Mutating a minibinder against a cyanobacterial DUF5340 protein

The starting design is a 65-residue minibinder that lays two helices against its target, a DUF5340 domain-containing protein from Cyanobacteriota.

Target sequence, possibly one domain of the protein: MKKTNVKNTVPLPSPIHYELLLQLLERKTLSAIPPKNAEAREQVQTIIIMLRKALLLQKQFEESCAQGKIPTTHRWSLNELTYLPGFREHLLE

Starting design: MDNDDEDQKRKRKRILREILEFLERILSELKRRASSSSSHDSSPFSELISIAEKMISIYKEMLSQ

The two are predicted to dock like this:
Amino acid sequence: MKKTNVKNTVPLPSPIHYELLLQLLERKTLSAIPPKNAEAREQVQTIIIMLRKALLLQKQFEESCAQGKIPTTHRWSLNELTYLPGFREHLLE
Amino acid sequence: MDNDDEDQKRKRKRILREILEFLERILSELKRRASSSSSHDSSPFSELISIAEKMISIYKEMLSQ
């Protein structure tokens, strides 16, 4: 059942989810770790690196889908898009 | 021709599995950090865990299709 023209869209997390996780980690979580806990700080930085690698992999997947003419969509409601301009600032509160 | 199409689908599926493996490792580390935190119920890690779990759920749905 090989179908190159399947009309089903491939759902993916929005890059905004990756950006939210990274911003929370970099701006709130690292700042909250006591300086004496270097191990916890290094582990959070490792998580940040892994998230950036995962985002790069998703971009590669999307590029492969585009080459194969497979449409993709970011799974989230359009109401969540209204968060972008001011959501980041309010999230920190 | 069939092999080329199958190779592309295989490659895409492998990419999704790698992403899922990264996210599951991240989730495990977040849960470990949350349990060692002094604030067990209102840890900032609980929001991170929730977001990571939702992302993992989306990738798992993709792989089951």

The binder's first helix follows a largely nonpolar target stripe through Ile47, Met50, Leu57 and Phe61. Its second helix covers the target's Leu21, Leu24 and Leu25 and continues to the strand at Val10 to Pro13. All structures and binding outcomes here are computational estimates, and none has been measured. Each candidate is made from the best design so far, the parent, and compared with it.

Candidate 1. The binder is altered by F22Y/E47R, and its predicted grip on the target is greatly tightened. In the first helix, Tyr22 keeps the phenylalanine's contacts with target Met50 and Leu57 and also reaches Lys53. A hydroxyl-tipped ring plausibly suits this border between nonpolar and charged surface. Binder position 47 makes no lasting contact before or after, though its charge reversal could contribute. Both mutations are carried forward.

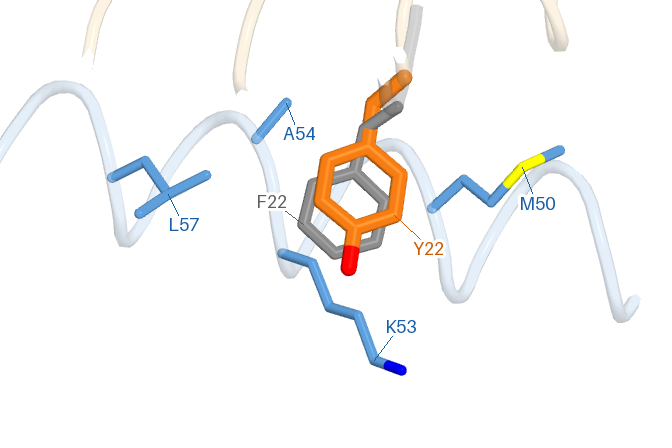
F22Y beside target Met50, Lys53, Ala54 and Leu57, with the old side chain gray, the new one orange and target residues blue. Only one of the repeated predictions is pictured each time, with dashes for its possible hydrogen bonds; the discussion ignores those that don't recur across predictions.

Candidate 2. The E18K/E29M/P44F variant's predicted affinity increases. Where binder Glu29 met only target Ile47, Met29 lies along Gln43, Thr46 and Ile47. In the second helix, Phe44 replaces an unengaged proline and rests on target Leu24 and Lys28, although neighboring Phe45 leaves target Thr29. Binder position 18 still only grazes target Leu57. Added nonpolar coverage is a likely explanation, and all three mutations enter the parent.

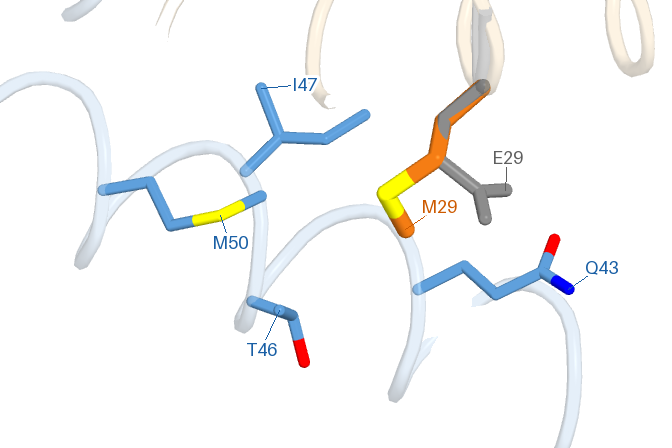
E29M with target Gln43, Thr46, Ile47 and Met50.

Candidate 3. Our model suggests that I19D/R33Q severely hinders recognition of the target. The variant cannot be placed reliably, so its contacts are unknown. In the parent, binder Ile19 sits against target Leu57 and Gln58, and Arg33 meets target Ala40. Burying aspartate's charge in place of isoleucine would be costly, which makes I19D the likelier cause. The parent stands.

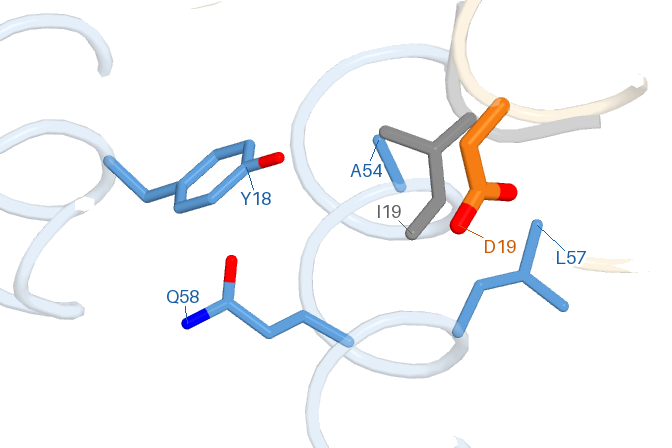
I19D laid onto the parent's pose, near target Tyr18, Ala54, Leu57 and Gln58.

Candidate 4. Consequence of I58M/M62A: strengthened binding, as predicted. Binder Met58 retains target Pro13 and Arg75, gives up Pro11 and Leu12, and adds Ser77. Ala62 keeps target Pro11 but no longer reaches Val10. Meanwhile binder Tyr59 settles against target Leu12 and Gln58, and Glu61 against Pro11. A smaller residue at 62 may let this end of the helix seat better on the strand. Both mutations are kept.

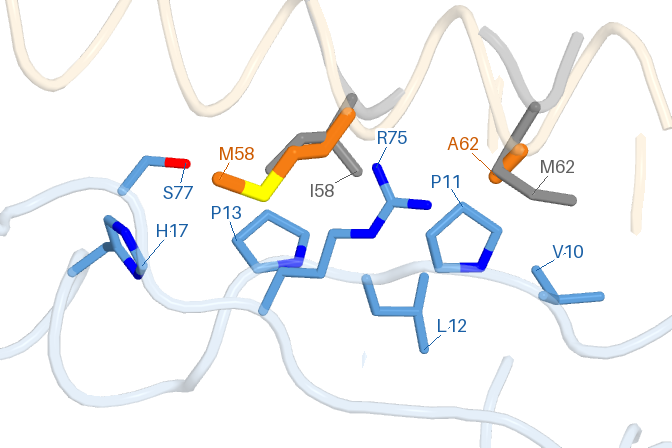
I58M/M62A with target Val10 to Pro13, His17, Arg75 and Ser77.

Candidate 5. R12M/L48I/A62M is predicted to loosen the binder's grip. Binder Met12 holds target Phe61, Cys65 and Ile70 but lacks the arginine's hydrogen bond to Ser64. Ile48 covers the same target leucines as Leu48. Met62 spreads over target Val10 to Leu12, while the contacts just gained by binder Tyr59 and Glu61 disappear. That reversal fits the idea that bulk at 62 props the helix away, although the mutation is not isolated. The parent is retained.

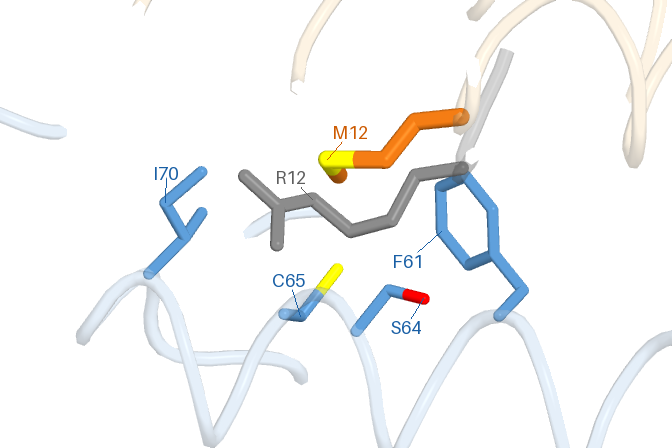
R12M with target Phe61, Ser64, Cys65 and Ile70.

Candidate 6. The I15Y/R33L variant's computed affinity is maintained. Binder Tyr15 adds target Gln60 to the isoleucine's Leu57 and Phe61, and Leu33 rests on target Ala40 and Gln43, which the arginine only brushed. Binder Arg47 gains a hydrogen bond to the backbone of target Tyr83, while Arg12 loses its bond to Ser64. These exchanges bring no net benefit, and neither mutation is adopted.

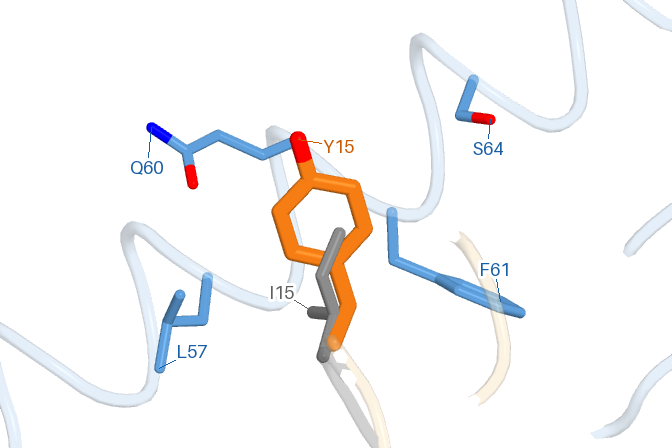
I15Y with target Leu57, Gln60, Phe61 and Ser64.

Candidate 7. Our model suggests that I19E/R25H/M55R greatly impairs recognition, and it yields no dependable complex. Binder Ile19 again gives way to an acid, and Arg25, which lay against target Met50, is shortened. Binder Met55 had nestled among target Pro13, His17, Tyr18 and Leu21, a setting poorly suited to arginine. Charge at either 19 or 55 could account for the loss. The parent is unchanged.

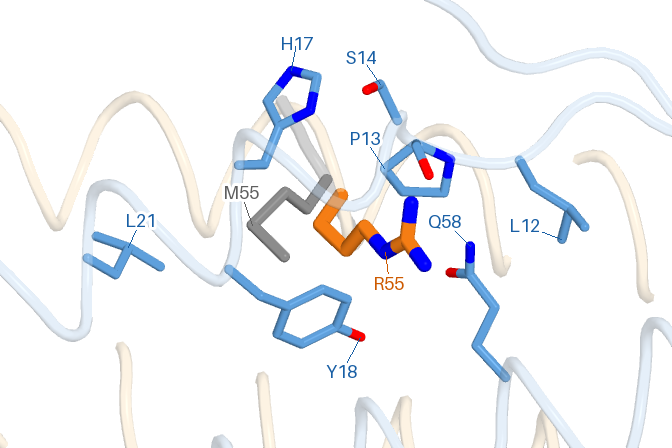
M55R laid onto the parent's pose, among target Leu12, Pro13, His17, Tyr18, Leu21 and Gln58.

Candidate 8. Expected consequence of I19E/M29K: much weaker binding. Again no trustworthy arrangement emerges. Binder Lys29 puts a charge where methionine covered target Gln43, Thr46 and Ile47. The feature shared with candidates 3 and 7, however, is an acid at binder position 19, which suggests that the site beside target Leu57 needs a nonpolar partner. Both mutations are dropped.

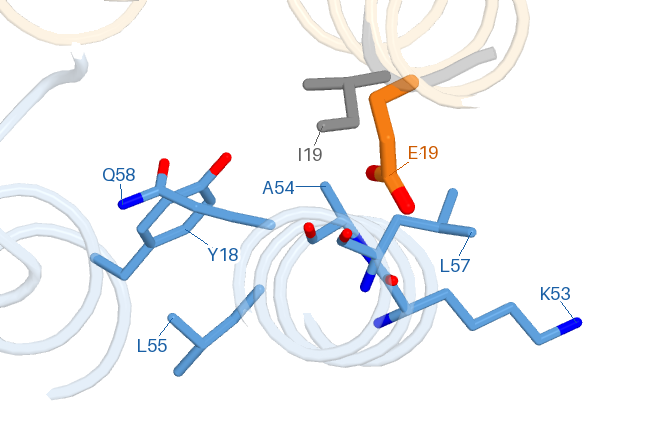
I19E laid onto the parent's pose, near target Tyr18, Ala54, Leu57 and Gln58.

Candidate 9. The binder is altered by Y22W/R33L/Q65D, and its modelled grip is loosened. Binder Trp22 touches target Met50 and Lys53 but loses the tyrosine's Ala54 and Leu57, so the larger ring seems to fit less well. Leu33 meets only target Ala40. At the binder's C-terminus, Asp65 gives up the glutamine's faint contact with target Asn8 to Pro11, and binder Tyr59 also loosens against target Gln58. The parent stays.

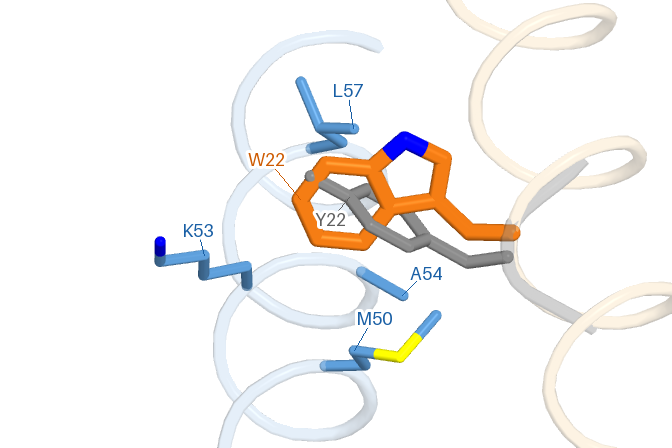
Y22W with target Met50, Lys53, Ala54 and Leu57.

Candidate 10. The Y22W/M29L/A62D variant's predicted affinity decreases sharply, and its position on the target is uncertain. Binder Trp22 was compatible with a defined complex in candidate 9, so the other mutations probably add to the damage. Asp62 would press a charge against target Pro11, and branched Leu29 may follow target Gln43 to Ile47 less easily than methionine. None is carried forward.

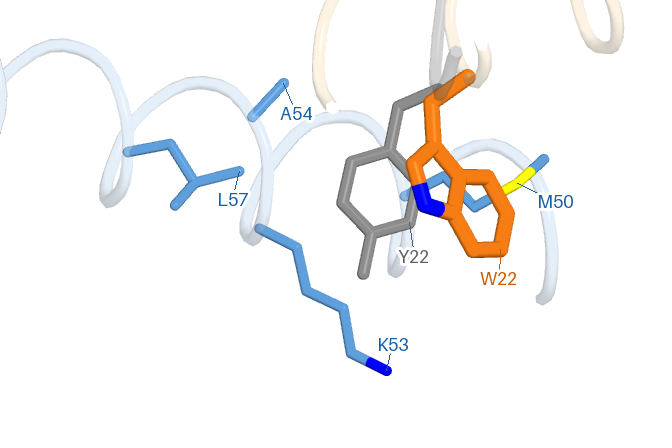
Y22W laid onto the parent's pose, beside target Met50, Lys53, Ala54 and Leu57.

Candidate 11. Our model suggests that L16F/L23V/Y59F hinders recognition. Binder Phe16 meets target Phe61 just as leucine did, and position 23 remains marginal, now skimming target Ala54, which binder Tyr22 loses. Phe59 stays on target Leu12 and Pro13 but, without a hydroxyl, cannot hydrogen-bond to Tyr18 and Gln58. Those lost bonds are conspicuous, yet a poorer fit along the first helix could equally be responsible. The parent is kept.

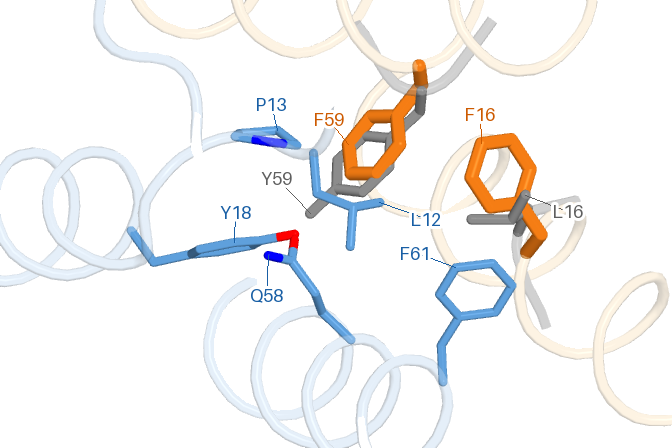
Y59F and L16F with target Leu12, Pro13, Tyr18, Gln58 and Phe61.

Candidate 12. Predicted consequence of D41L/M58I: strengthened binding. At the start of the binder's second helix, Leu41 reaches target Ala32 and Ile33, which the aspartate left uncovered. Nearby, binder Phe44 gains target Ala32, and Phe45 gains Thr29 and Val44, apparently extending the nonpolar patch. The restored Ile58 trades target Ser77 for Pro11 and Leu12, hinting that candidate 4 owed more to Ala62 than to Met58. This variant becomes the parent.

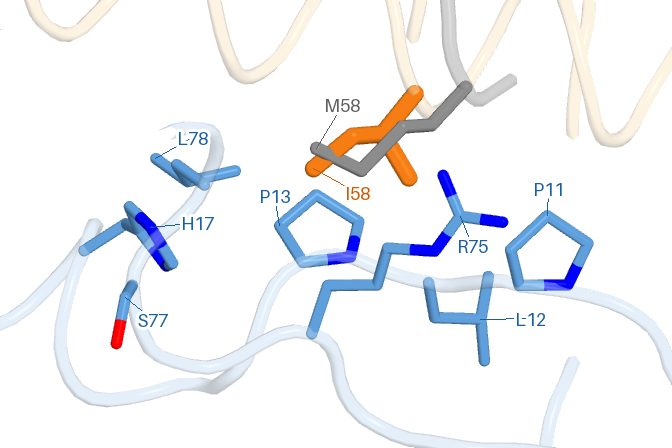
M58I with target Pro11, Leu12, Pro13, His17, Arg75 and Ser77.

Candidate 13. M1S/R33L leaves the binder's predicted grip about as it was. The binder's first residue stays clear of the target in either form. Leu33 keeps the arginine's contacts with target Ala40 and Gln43 while losing its hydrogen bond to Gln43. That bond, at the rim of the interface, appears dispensable. The parent is not replaced.

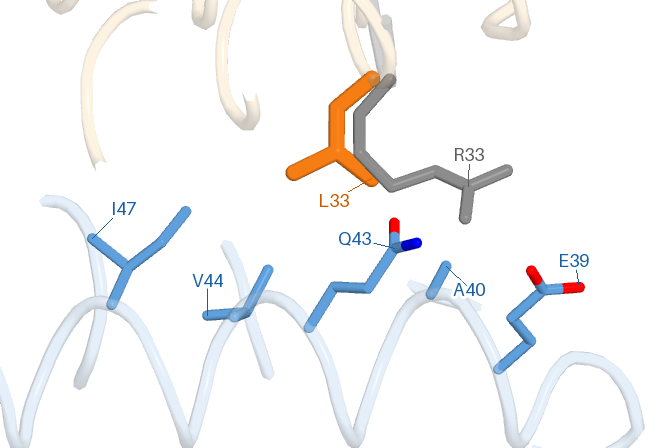
R33L with target Glu39, Ala40, Gln43, Val44 and Ile47.

Candidate 14. The E24N/K54D variant's modelled affinity is maintained. Binder position 24 has no lasting target contact either way. Lys54 of the binder only skirted target Leu81 and Thr82, whereas Asp54 touches and hydrogen-bonds to Ser77. A peripheral bond may earn little because water satisfies the same groups when the proteins are apart. Neither mutation is kept.

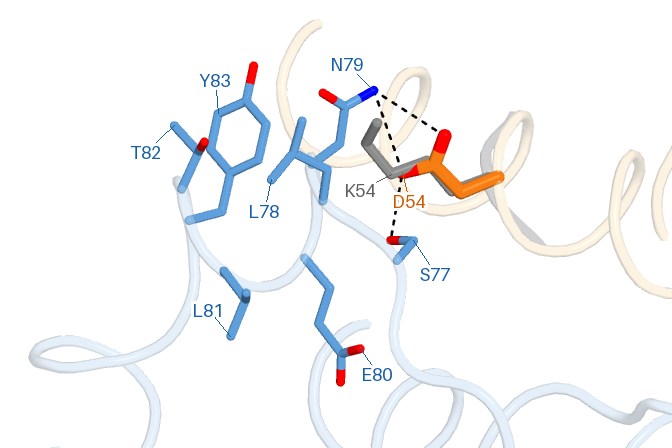
K54D beside the target stretch from Ser77 to Tyr83.

Candidate 15. Our model suggests that R12L/F44Y has little effect on recognition. Binder Leu12 retains target Phe61 and Cys65 but loses Ile70 and Ser64, while binder Gln8 picks up a hydrogen bond to the Ser64 backbone. Tyr44 matches the phenylalanine on target Leu24, Lys28 and Ala32. Arginine therefore seems inessential at 12, which weakens the case against R12M in candidate 5. The parent stands.

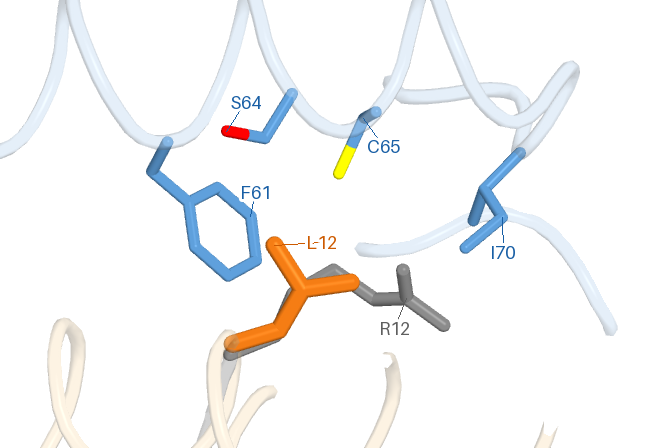
R12L with target Phe61, Ser64, Cys65 and Ile70.

Candidate 16. Computed consequence of I19L/L48M: preserved binding. Binder Leu19 keeps target Leu57 and Gln58 and adds Ala54, and Met48 covers Leu21, Leu24 and Leu25 as before. Binder Leu41, Phe44 and Phe45 slip off target Ile33, Ala32 and Val44, respectively. Both mutated sites seem to accept nonpolar residues of similar size, but with no gain the parent remains.

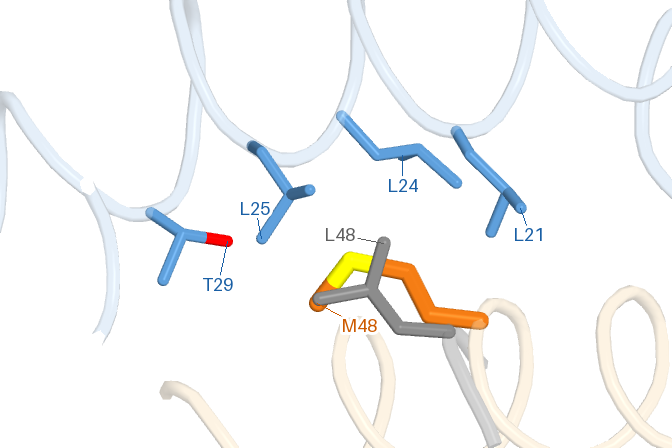
L48M with target Leu21, Leu24, Leu25 and Thr29.

Candidate 17. The binder is altered by I15M/I19W/F44L, and its predicted grip is greatly loosened. Binder Trp19 touches more than isoleucine did, adding target Leu12, Ala54 and Phe61, with hydrogen bonds to Tyr18 and the Ala54 backbone. Yet binder Met15 loses target Leu57 and Gln60, Arg12 loses Ser64 and Cys65, and Leu44 keeps only Lys28. The bulky ring may lever the first helix away while the smaller Leu44 uncovers target Leu24. The mutations are discarded.

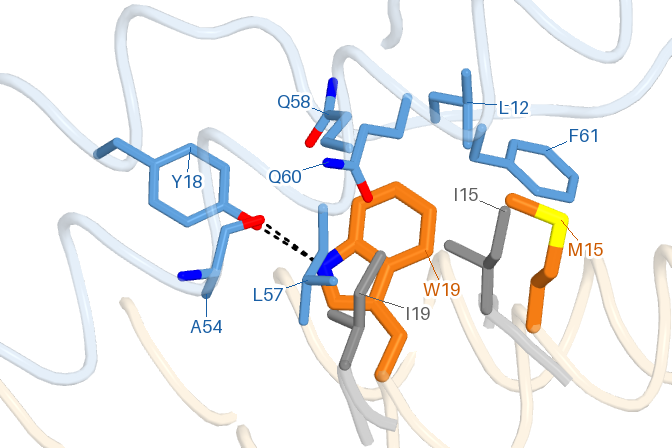
I19W and I15M with target Leu12, Tyr18, Ala54, Leu57, Gln58, Gln60 and Phe61.

Candidate 18. The D4V/Y59F variant's predicted affinity is essentially unchanged. Binder position 4 remains away from the target. Phe59 lies against target Leu12, Pro13 and Gln58 despite losing the hydrogen bonds to Tyr18 and Gln58. The ring thus seems to matter more than the hydroxyl, and candidate 11 may have suffered from L16F or L23V, although its parent differed. The current parent is retained.

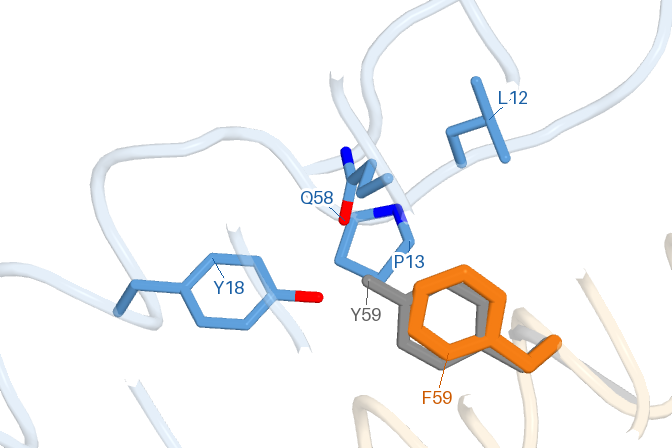
Y59F with target Leu12, Pro13, Tyr18 and Gln58.

Candidate 19. Our model suggests that R33L/S36K/K54D does not appreciably affect recognition. Binder Leu33 again covers target Ala40 and Gln43 without the hydrogen bond, and Asp54 again bonds to target Ser77. Lys36, replacing an unengaged serine, only glances off target Glu39, so the opposite charges probably contribute little. None of these mutations is adopted.

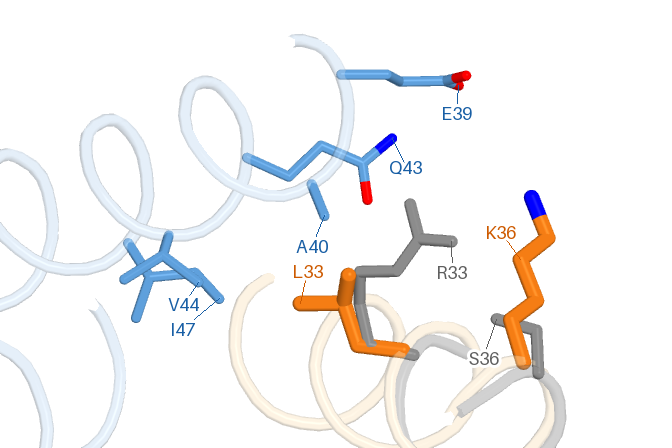
R33L and S36K with target Glu39, Ala40, Gln43, Val44 and Ile47.

The best design is candidate 12, which carries E18K/F22Y/E29M/D41L/P44F/E47R/M62A relative to the start. It is predicted to bind far better, through a confidently modelled interface.

Final design: MDNDDEDQKRKRKRILRKILEYLERILSMLKRRASSSSSHLSSFFSRLISIAEKMISIYKEALSQ

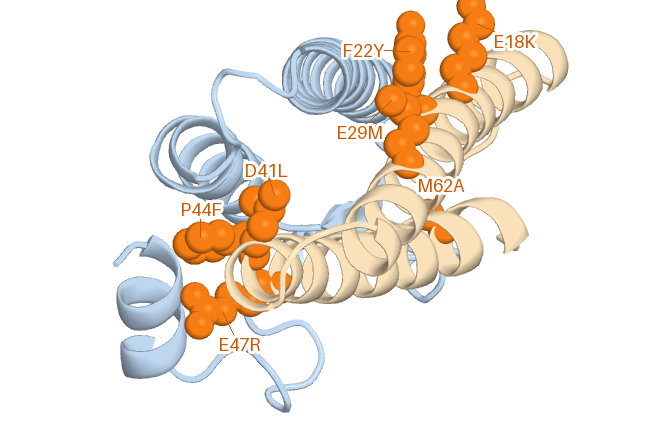
The final complex, with the target pale blue, the binder pale orange and side chains that differ from the start as orange spheres.

The predictions favor continuous, well-fitted nonpolar coverage of this target, though mutations were always made in groups and individual roles are inferred. On the binder's first helix, they favor isoleucine or leucine at 19 against target Leu57, tyrosine at 22 across Met50 to Leu57, and methionine at 29 along Gln43 to Ile47. Binder Ile15, Leu16 and Ile26 complete that stripe.

On the second helix, they favor leucine at 41 and an aromatic ring at 44, covering target Leu24, Lys28, Ala32 and Ile33, with leucine or methionine at 48 on the target's leucine cluster. Toward the target strand, the favored binder has Met55, a nonpolar residue at 58, an aromatic ring at 59 and a small alanine at 62, with Glu61 forming a salt bridge to target Arg75.

The predictions argue most consistently against an acid at binder position 19. Tryptophan at 19 or 22, charge at 55 and bulk or charge at 62 also accompany predicted losses. Gaining or losing hydrogen bonds at binder positions 12, 33, 54 and 59 can leave predicted binding unchanged, so the shape and nonpolar character of the buried side chains deserve attention first.